The target is an Arf-GAP domain-containing protein from Eumetazoa.

Target sequence: MATARKKQDEKNLKILRDLASQQHNKKCFDCGQRGPTYVNMTIGSFVCTSCSGILRGLNPPQRVKSISMTSFTPQEIEYLQGAGNEVCKKTWLGLWNSANNPEPESRDEQKVKDFMIQKYERRRWYIPPQQASVVASTAEAKPLKQLLGQDAPTLVVNTN

Starting binder sequence: PRFRNYREIRRWVREKYREAMRYKERGDYERAEEIMREIMREFRRNYGSLSGLDELLREIERE

A model of the two together, with the target as the first chain:
């Protein structure tokens, strides 16, 4: 009986480590540091230990769990398998452009926290999940033909 | 706890992290996570940020 629980915990840890190694998950969602060690259960992102400590102090605080030091229920594993940093990017950073607001360096905790406040408390770049699906499917297929008129004599001038 | 230099806090973090691992191995995840929060709190108190803690914990885990 104790051996079966230990085997399940070891299996869950392997699942989570495999998830954390995936292309979008291998960098902390909040600071870009490689090798996340925590999950943000509130939104389903993979984050580093440093960011987990900052996330806990937000208003409202976000619920974080250590991949290696905490146990997970089957429901939590299933949730995380359907979530991840790619999903979070499409929702919580759905309107974000690096030219507008570059990501902070991981070693500058105050800038990381300020970015989190913009992202989570002010929802500055947030797109609700239903709309995020629609935006992602249409935004990447913009044809170049729409940017230029035909042989029309007038070019549309864009203002800043 | 009070630390005079980086060597002292690294040693303390190592001991605490190993303690957390022992609780985790016994299935006491609540206690293990309490210790992880203590590590983060004390590291931040002594350095003003958690910067560098992730690398230190990765080194300890590889030991």
């Amino acid at each position: 009986m104790a051996t079966a629980r230990k085997k399940q915990d070891e299996k869950n840890l392997k699942i989570l480590r495999d998830l954390a190694s995936q292309q979008h998950n291998k960098k902390c969602f909040d600071c870009g540091q490689r090798g996340p060690t925590y999950v943000n259960m509130t939104i389903g992102s993979f984050v580093c230990t440093s960011c987990s400590g900052i996330l806990r102090g937000l208003n409202p605080p976000q619920r974080v769990k250590s991949i290696s030091m905490t146990s997970f229920t089957p429901q939590e594993i299933e949730y995380l398998q359907g979530a991840g940093n790619e999903v979070c990017k499409k929702t919580w950073l759905g309107l974000w452009n690096s030219a507008n607001n570059p990501e902070p360096e991981s070693r500058d905790e105050q800038k990381v926290k300020d970015f989190m406040i913009q992202k989570y408390e002010r929802r500055r770049w947030y797109i609700p999940p239903q709309q995020a699906s629609v935006v992602a499917s249409t935004a990447e297929a913009k044809p170049l033909k729409q940017l230029l008129g035909q042989d029309a004599p007038t070019l549309v001038v864009n203002t800043n | 706890p009070r630390f005079r230099n980086y060597r002292e806090i690294r040693r303390w973090v190592r001991e605490k992290y190993r303690e957390a691992m022992r609780y985790k191995e016994r299935g006491d995840y609540e206690r293990a996570e309490e210790i992880m929060r203590e590590i983060m709190r004390e590291f931040r108190r002594n350095y003003g940020s958690l910067s560098g803690l992730d690398e230190l914990l990765r080194e300890i885990e590889r030991e």

Every structure and every binding effect described here is computed, not measured.

Problem: The starting binder is the first parent, meaning the best design so far. What happens when p.Tyr29Lys in helix 2 and p.Asp54Glu in helix 3 are made together?

Solution: The pair brings a large predicted loss, so the parent stays. There, binder Tyr29 hydrogen-bonds to target Asp9 and packs on Thr70 and Ser71, while binder Asp54 hydrogen-bonds to target Gln33, Thr49 and Ser50. The variant has no reliable modelled pose, so its own contacts cannot be read. Lysine's lack of an aromatic ring may contribute, as may glutamate's extra length.

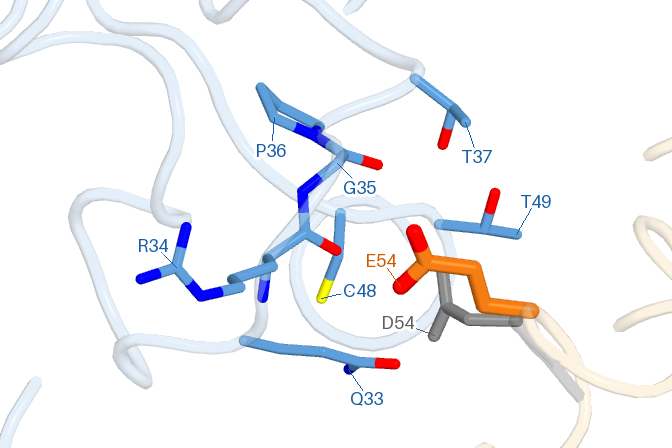
p.Asp54Glu laid onto the parent's pose, with the old side chain gray, the new one orange and target residues including Gln33, Thr37 and Thr49 blue. In every panel, a dashed line is a polar contact in that particular model; the discussion ignores those that don't recur across predictions.

Problem: p.Glu15Arg reverses a charge in helix 1, and p.Met36Glu puts an acid in place of a greasy side chain in helix 2. Where does predicted binding go?

Solution: Predicted binding is improved, and both changes pass into the new parent. Residue 15 has no steady target contact before or after. Met36 packed on target Met69; Glu36 keeps that packing and adds hydrogen bonds to target Tyr38 and Ser66. A polar side chain probably suits these partners, although the two changes are not separated.

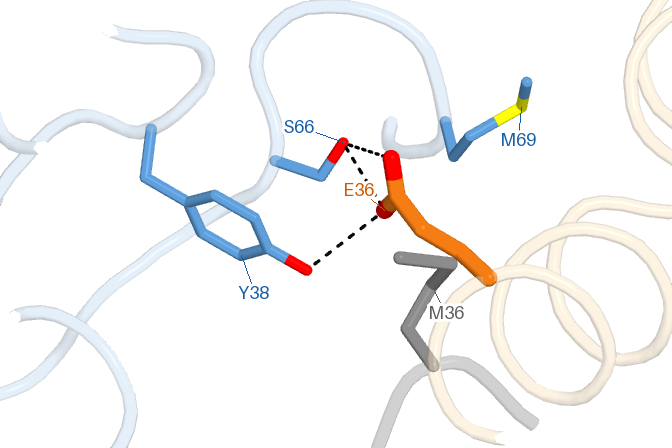
p.Met36Glu beside target Tyr38, Ser66 and Met69.

Problem: Four changes arrive at once: p.Tyr29Phe and p.Glu33Ala in helix 2, p.Arg58Glu and p.Glu61Tyr in helix 3. Can the parent absorb them?

Solution: A large predicted loss follows, and none is kept. In the parent, Tyr29 hydrogen-bonds to target Asp9, Glu33 packs on Met69 and Thr70, Arg58 packs on Thr37, and Glu61 forms a salt bridge with Arg17. The model finds no dependable placement for the variant. Phenylalanine has no hydroxyl to hydrogen-bond with Asp9, which may hurt, but the four effects cannot be untangled.

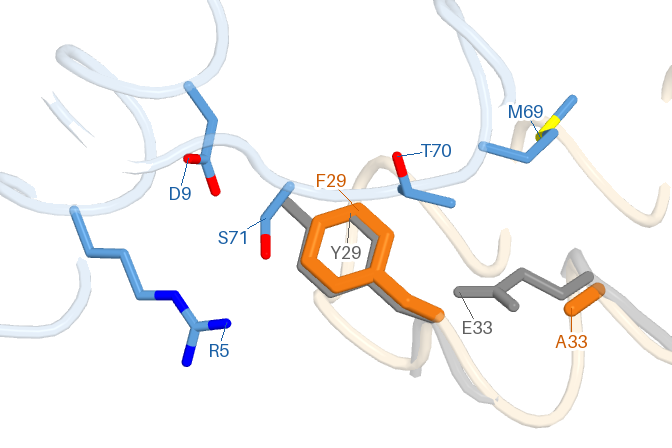
p.Tyr29Phe and p.Glu33Ala laid onto the parent's pose, near target Arg5, Asp9, Met69, Thr70 and Ser71.

Problem: In helix 1, p.Tyr17Ile trades a ring for a branched aliphatic chain; in helix 2, p.Ala32Leu enlarges a small residue. How does the pair fare?

Solution: Predicted binding is greatly reduced, and the parent is unchanged. Both original residues pack on target Met69, and the variant's replacement contacts are too uncertain to describe. Leucine's added bulk may crowd this spot, though the loss of the ring at 17 could matter as much.

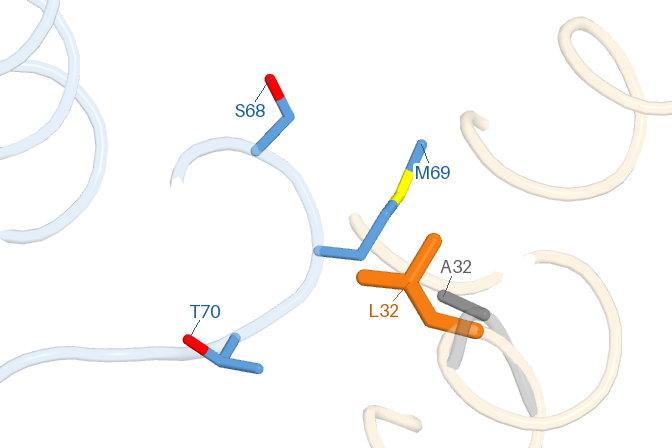
p.Ala32Leu laid onto the parent's pose, near target Ser68, Met69 and Thr70.

Problem: What do p.Glu25Lys in helix 1, p.Tyr29Gly and p.Glu36Ala in helix 2, and p.Glu55Leu in helix 3 do in combination?

Solution: This is another large predicted loss, so all four are dropped. The parent's Glu25 pairs with target Lys6, Tyr29 hydrogen-bonds to Asp9, Glu36 hydrogen-bonds to Tyr38 and Ser66, and Glu55 packs on Arg34. The variant's pose is not trustworthy. Glycine and alanine cannot supply the side-chain hydrogen bonds made at 29 and 36, a likely but unisolated part of the cost.

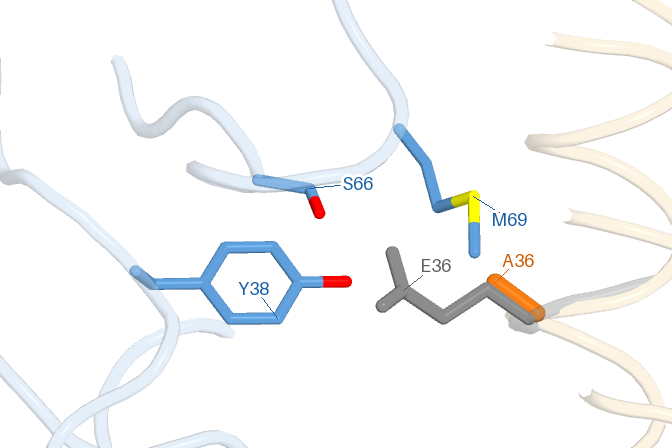
p.Glu36Ala laid onto the parent's pose, near target Tyr38, Ser66 and Met69.

Problem: Leucine now replaces two charged residues, through p.Lys24Leu in helix 1 and p.Glu36Leu in helix 2. Does more grease help?

Solution: It does not: the predicted loss is large, and the parent remains. Lys24's side chain hydrogen-bonds to the backbone of target Ser68, and Glu36 hydrogen-bonds to Tyr38 and Ser66; both also pack on Met69. No firm pose emerges for the variant. Leucine can pack but cannot form these polar contacts, which plausibly explains some of the drop.

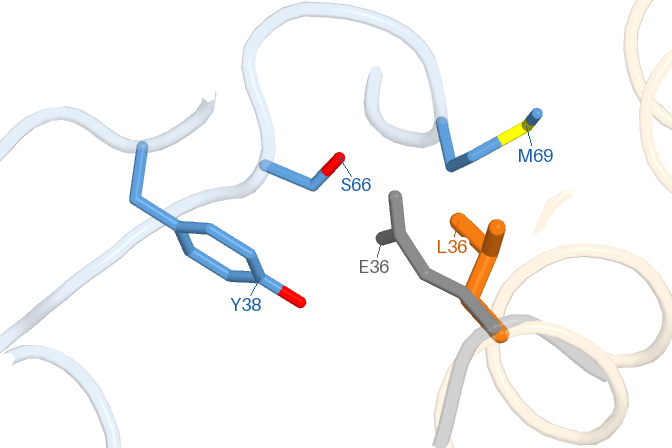
p.Glu36Leu laid onto the parent's pose, near target Tyr38, Ser66 and Met69.

Problem: p.Lys24Arg is a single change in helix 1 that keeps the positive charge. Is it a neutral swap?

Solution: Far from it, for the predicted loss is large and lysine stays. Lys24 packs on target Met69 and its side chain hydrogen-bonds to the backbone of Ser68. What arginine would touch is unclear, because the modelled pose is unreliable. Its larger head group may not fit this parent.

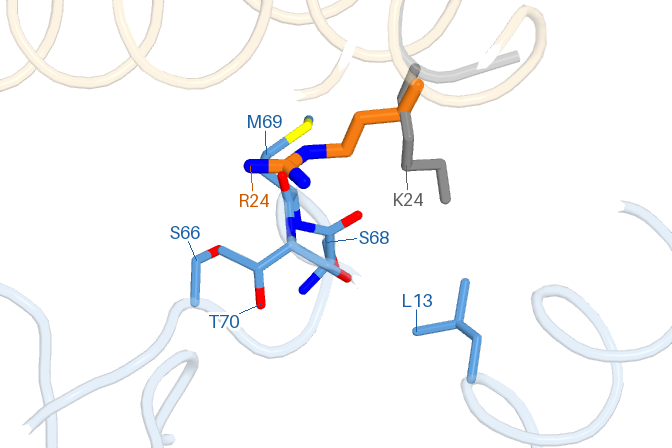
p.Lys24Arg laid onto the parent's pose, near target Leu13, Ser66, Ser68, Met69 and Thr70.

Problem: p.Ala20Gln lengthens a small residue in helix 1, while p.Leu53Phe brings a ring into helix 3. What is the joint effect?

Solution: Predicted binding is much reduced, and neither change is kept. Ala20 packs on target Met69, whereas Leu53 makes only slight contact with Thr49. The variant cannot be placed with confidence. Glutamine is larger and more polar than alanine, which may disturb the packing on Met69, but the phenylalanine could also be responsible.

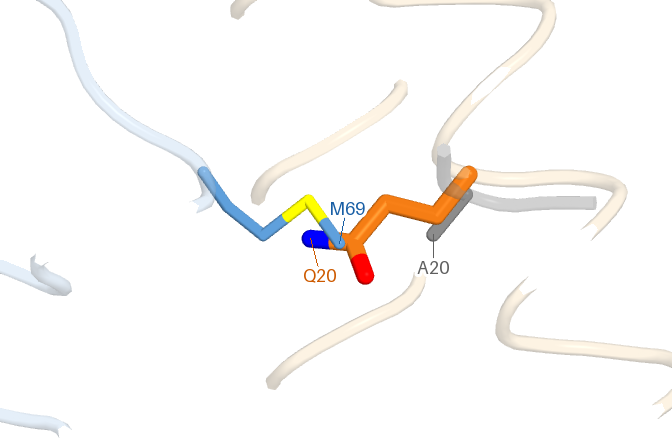
p.Ala20Gln laid onto the parent's pose, near target Met69.

Problem: p.Tyr17Phe, alone in helix 1, removes one hydroxyl and keeps the ring. What does that do?

Solution: There is a predicted gain, and Phe17 enters the parent. Tyr17 packed on target Met69; Phe17 packs on both Met69 and Ser68. Nearby, Lys24 now also packs on Asp9 and Ser68, and Glu25 gains a backbone hydrogen bond to Arg5. A fully nonpolar ring probably suits the greasy Met69 better.

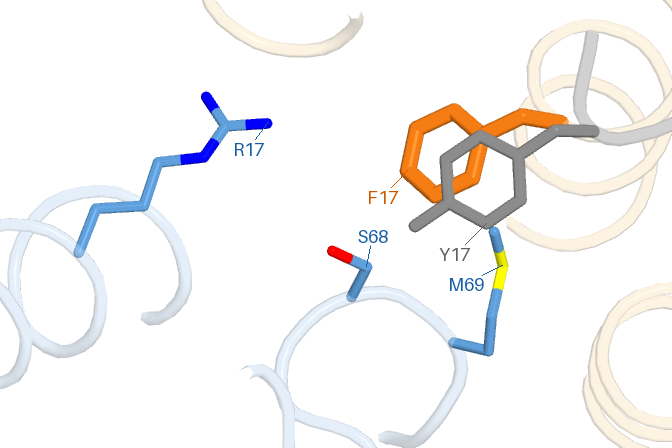
p.Tyr17Phe near target Arg17, Ser68 and Met69.

Problem: p.Lys24Arg returns, this time on the parent carrying Phe17. Does the new neighbor alter the result?

Solution: The predicted loss is large once more, and Lys24 is retained. It packs on target Asp9, Ser68 and Met69, with a side-chain hydrogen bond to the backbone of Ser68. Arginine again yields no settled pose. Charge is conserved, so size is the likelier difficulty.

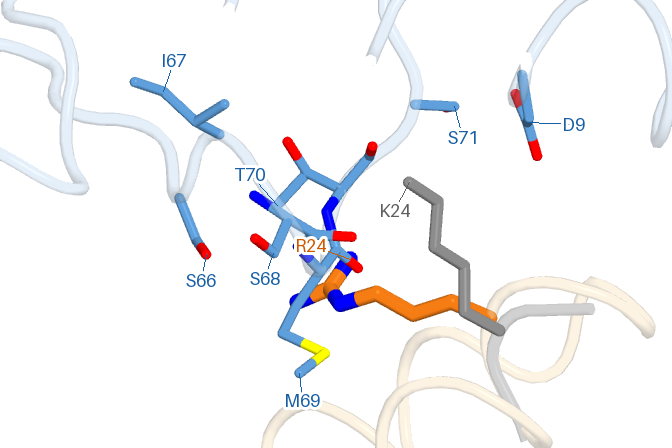
p.Lys24Arg laid onto the parent's pose, near target residues including Asp9, Ser68 and Met69.

Problem: In helix 3, p.Leu53Lys exchanges a greasy side chain for a charged one. How much can that matter?

Solution: A great deal, by prediction: the loss is large, and leucine stays. Leu53 only grazes target Thr49, so its contacts do not account for the size of the drop. The model gives no firm pose for the variant. Placing a charge where a nonpolar side chain sat may be part of the reason.

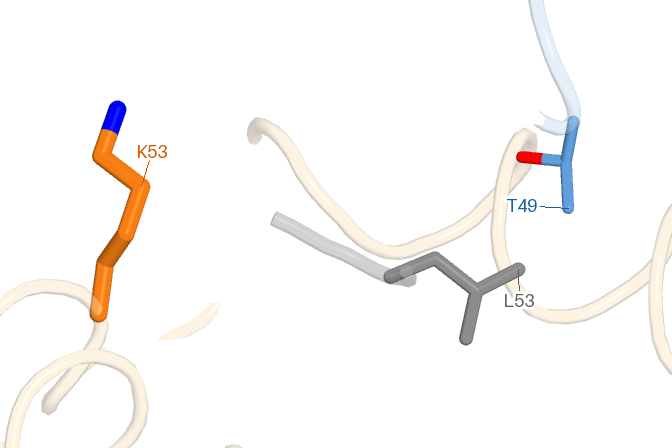
p.Leu53Lys laid onto the parent's pose, near target Thr49.

Problem: Consider p.Phe17Leu in helix 1, p.Glu33Asp in helix 2, and p.Leu53Arg with p.Arg58Val in helix 3. What does the set do?

Solution: Predicted binding falls sharply, and the parent keeps its residues. Phe17 packs on target Ser68 and Met69, Glu33 on Met69 and Thr70, and Leu53 lightly on Thr49; Arg58 hydrogen-bonds to Ser21 and packs on Gly35 and Thr37. The variant's contacts cannot be resolved. Valine cannot replace arginine's hydrogen bond, but blame cannot be divided among the four.

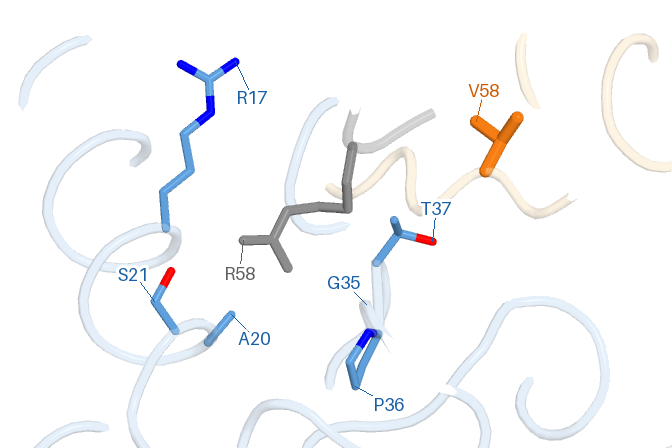
p.Arg58Val laid onto the parent's pose, near target residues including Arg17, Ser21, Gly35 and Thr37.

Problem: p.Lys24Arg is now joined by p.Val13Ile, also in helix 1. Does the companion change the picture?

Solution: The result is a large predicted loss, and both are discarded. Val13 has no steady target contact, while Lys24 packs on target Asp9, Ser68 and Met69 and hydrogen-bonds to the backbone of Ser68. The pose is again uncertain. Arginine's size remains a reasonable suspect, and the slightly larger isoleucine evidently does not rescue it.

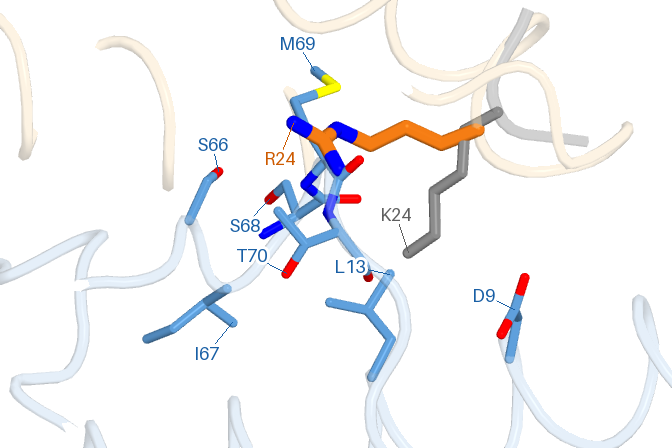
p.Lys24Arg laid onto the parent's pose, near target residues including Asp9, Leu13, Ser68 and Met69.

Problem: Helix 1 receives p.Ala20Gly and p.Lys24Arg; helix 2 receives p.Arg37Phe and p.Phe43Trp. What is the combined effect?

Solution: A predicted gain results, and all four changes join the parent. Gly20 merely brushes target Met69, where Ala20 packed. Arg24's side chain hydrogen-bonds to the backbone of Asp9 and Ser68 and packs on Leu13. Phe37 gains packing on Arg56, while residue 43 has no steady target contact before or after. Trimming residue 20 may make room for Arg24, though no variant isolates that.

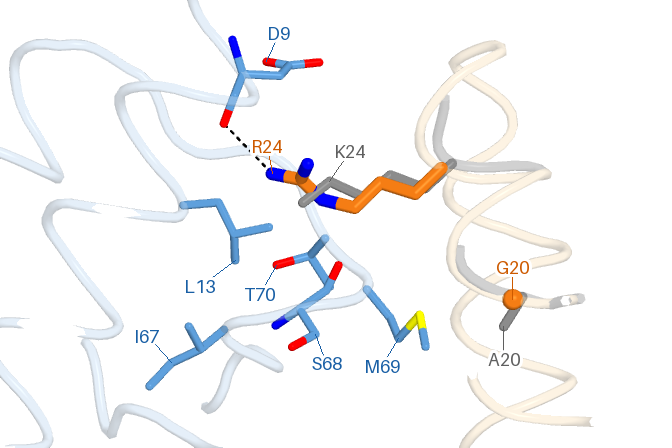
p.Lys24Arg and p.Ala20Gly near target residues including Asp9, Leu13, Ser68 and Met69.

Problem: p.Ala32Ile is a single change in helix 2, adding a branched side chain. Is there space for it?

Solution: Apparently not, since the predicted loss is large and alanine stays. Ala32 packs on target Met69, and the variant has no well-defined pose to compare. Extra bulk is the likely problem, in keeping with the earlier loss when leucine came here alongside another change.

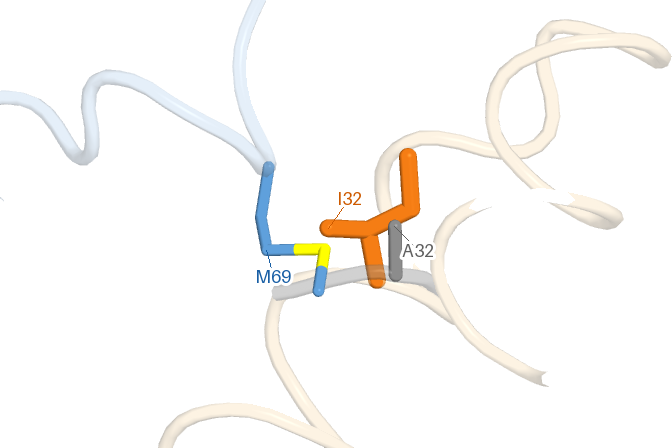
p.Ala32Ile laid onto the parent's pose, near target Met69.

Problem: Two acids are replaced, by p.Glu33Tyr in helix 2 and p.Glu61His in helix 3. Can aromatic rings stand in for them?

Solution: Predicted binding is strongly reduced, leaving the parent as it was. Glu33 forms a salt bridge with target Arg56 and packs on Thr70; Glu61 forms one with Arg17 and hydrogen-bonds to Ser68. The variant's contacts are not dependable. Losing negative charge opposite two arginines is a probable cause, with the shares unknown.

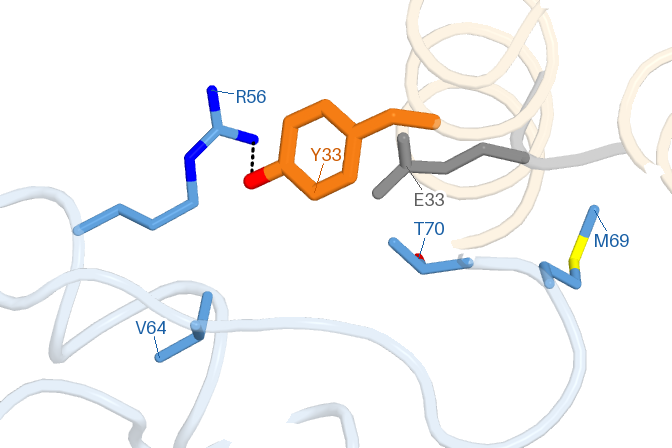
p.Glu33Tyr near target Arg56, Val64, Met69 and Thr70.

Problem: p.Asp54Asn in helix 3 keeps nearly the same size but removes the charge. Is shape enough?

Solution: The predicted loss is large, and aspartate is retained. Here the pose can be read: Asn54 still hydrogen-bonds to target Thr37 and Thr49 and packs on Cys48 and Thr49. Elsewhere, Arg24 loses its packing on Leu13, Glu55 its packing on Arg34, and Gly52 its backbone hydrogen bond to Gln33. These shifts do not fully explain the drop; the missing negative charge may contribute.

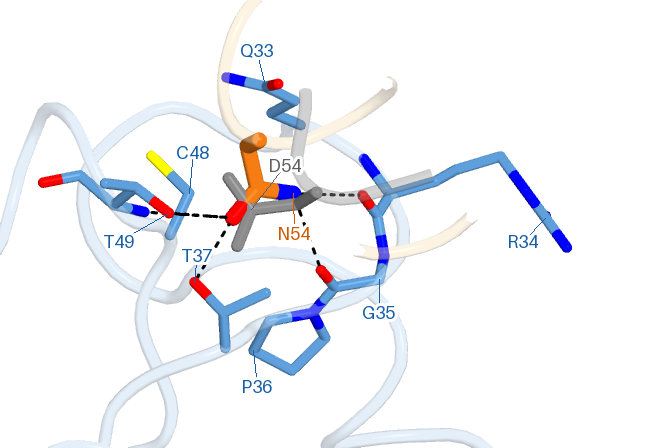
p.Asp54Asn near target residues including Gln33, Gly35, Thr37, Cys48 and Thr49.

Problem: What follows from p.Glu25Arg in helix 1, p.Tyr29Lys in helix 2, and p.Glu55Met with p.Arg58Val in helix 3?

Solution: A large predicted loss, so the parent stands. Tyr29 hydrogen-bonds to target Arg5 and Asp9, Glu55 packs on Arg34, and Arg58 hydrogen-bonds to Ser21 and the backbone of Arg17; Glu25 has only slight contact with Arg5 and Lys6. The variant lacks a credible pose. Valine's inability to hydrogen-bond through its side chain may matter, but nothing separates the four.

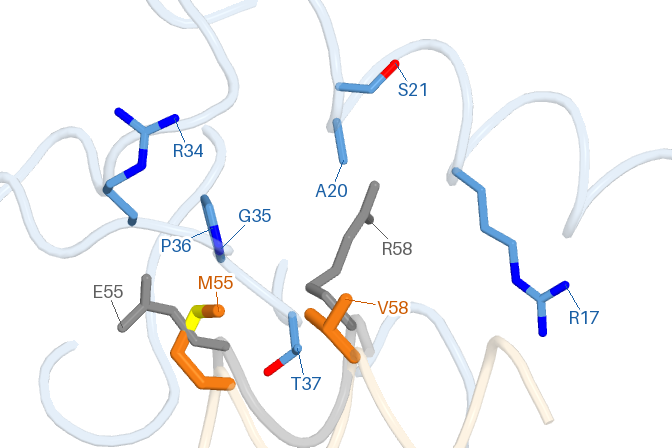
p.Arg58Val and p.Glu55Met near target residues including Arg17, Ser21, Arg34 and Thr37.

Problem: The changes are p.Met21Glu and p.Arg26Ile in helix 1, with p.Glu33Gln and p.Met40Phe in helix 2. How does the parent respond?

Solution: Predicted binding drops heavily, and no change is adopted. Met21 packs on target Met69, Met40 packs on Thr49, and Glu33 forms a salt bridge with Arg56; Arg26 scarcely reaches Arg5. No confident contacts can be assigned to the variant. An acid at 21 probably suits greasy Met69 poorly, but the other three changes cloud the verdict.

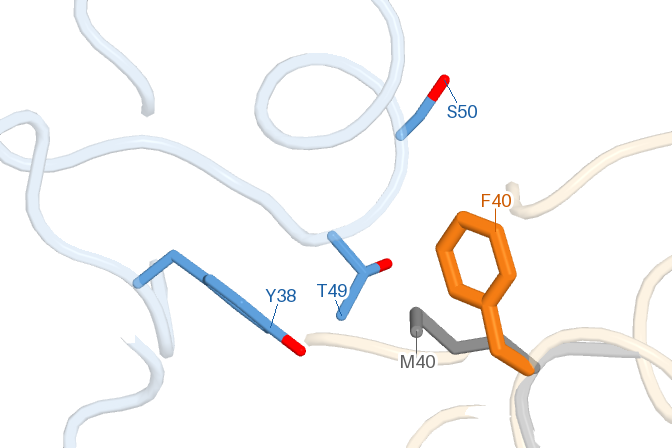
p.Met40Phe laid onto the parent's pose, near target Tyr38, Thr49 and Ser50.

Final binder sequence: PRFRNYREIRRWVRRKFREGMRYRERGDYERAEEIEFEIMREWRRNYGSLSGLDELLREIERE

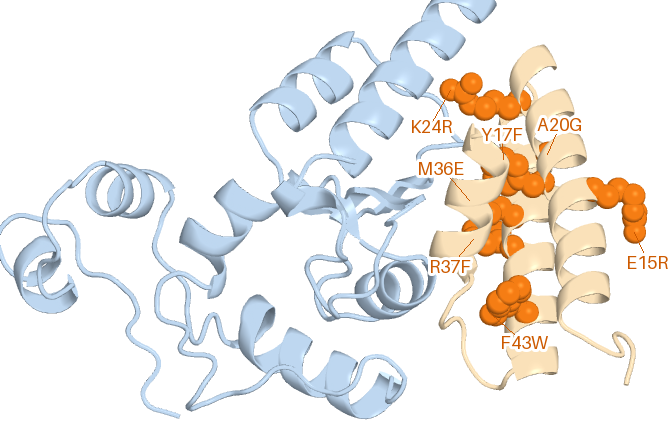
The whole final complex, with the target pale blue, the binder pale orange and the side chains that differ from the start shown as orange spheres.

The last parent is the best design overall, with a large predicted gain over the starting binder. It carries Arg15, Phe17, Gly20, Arg24, Glu36, Phe37 and Trp43.

The predictions favor a binder that treats target Met69 as a greasy center: a nonpolar ring at 17, methionine at 21 and a small alanine at 32, where isoleucine alone is costly. Around it, polar partners matter. Glu36 reaches Tyr38 and Ser66, and Tyr29 reaches Arg5 and Asp9; replacements at both positions lose, though always in company. Acids at 33 and 61 face Arg56 and Arg17, and Arg58 reaches Ser21, with the same caveat.

Asp54 is the most clearly supported polar choice, since asparagine alone loses heavily and glutamate loses alongside another change. Leu53 should not become lysine, even though its contact is slight. Arginine at 24 is favored only together with Gly20, Phe37 and Trp43; without them, lysine is the safer choice. In short, the predictions advise against bulk at 32, lost charge at 54 and grease where the target offers hydrogen-bonding partners.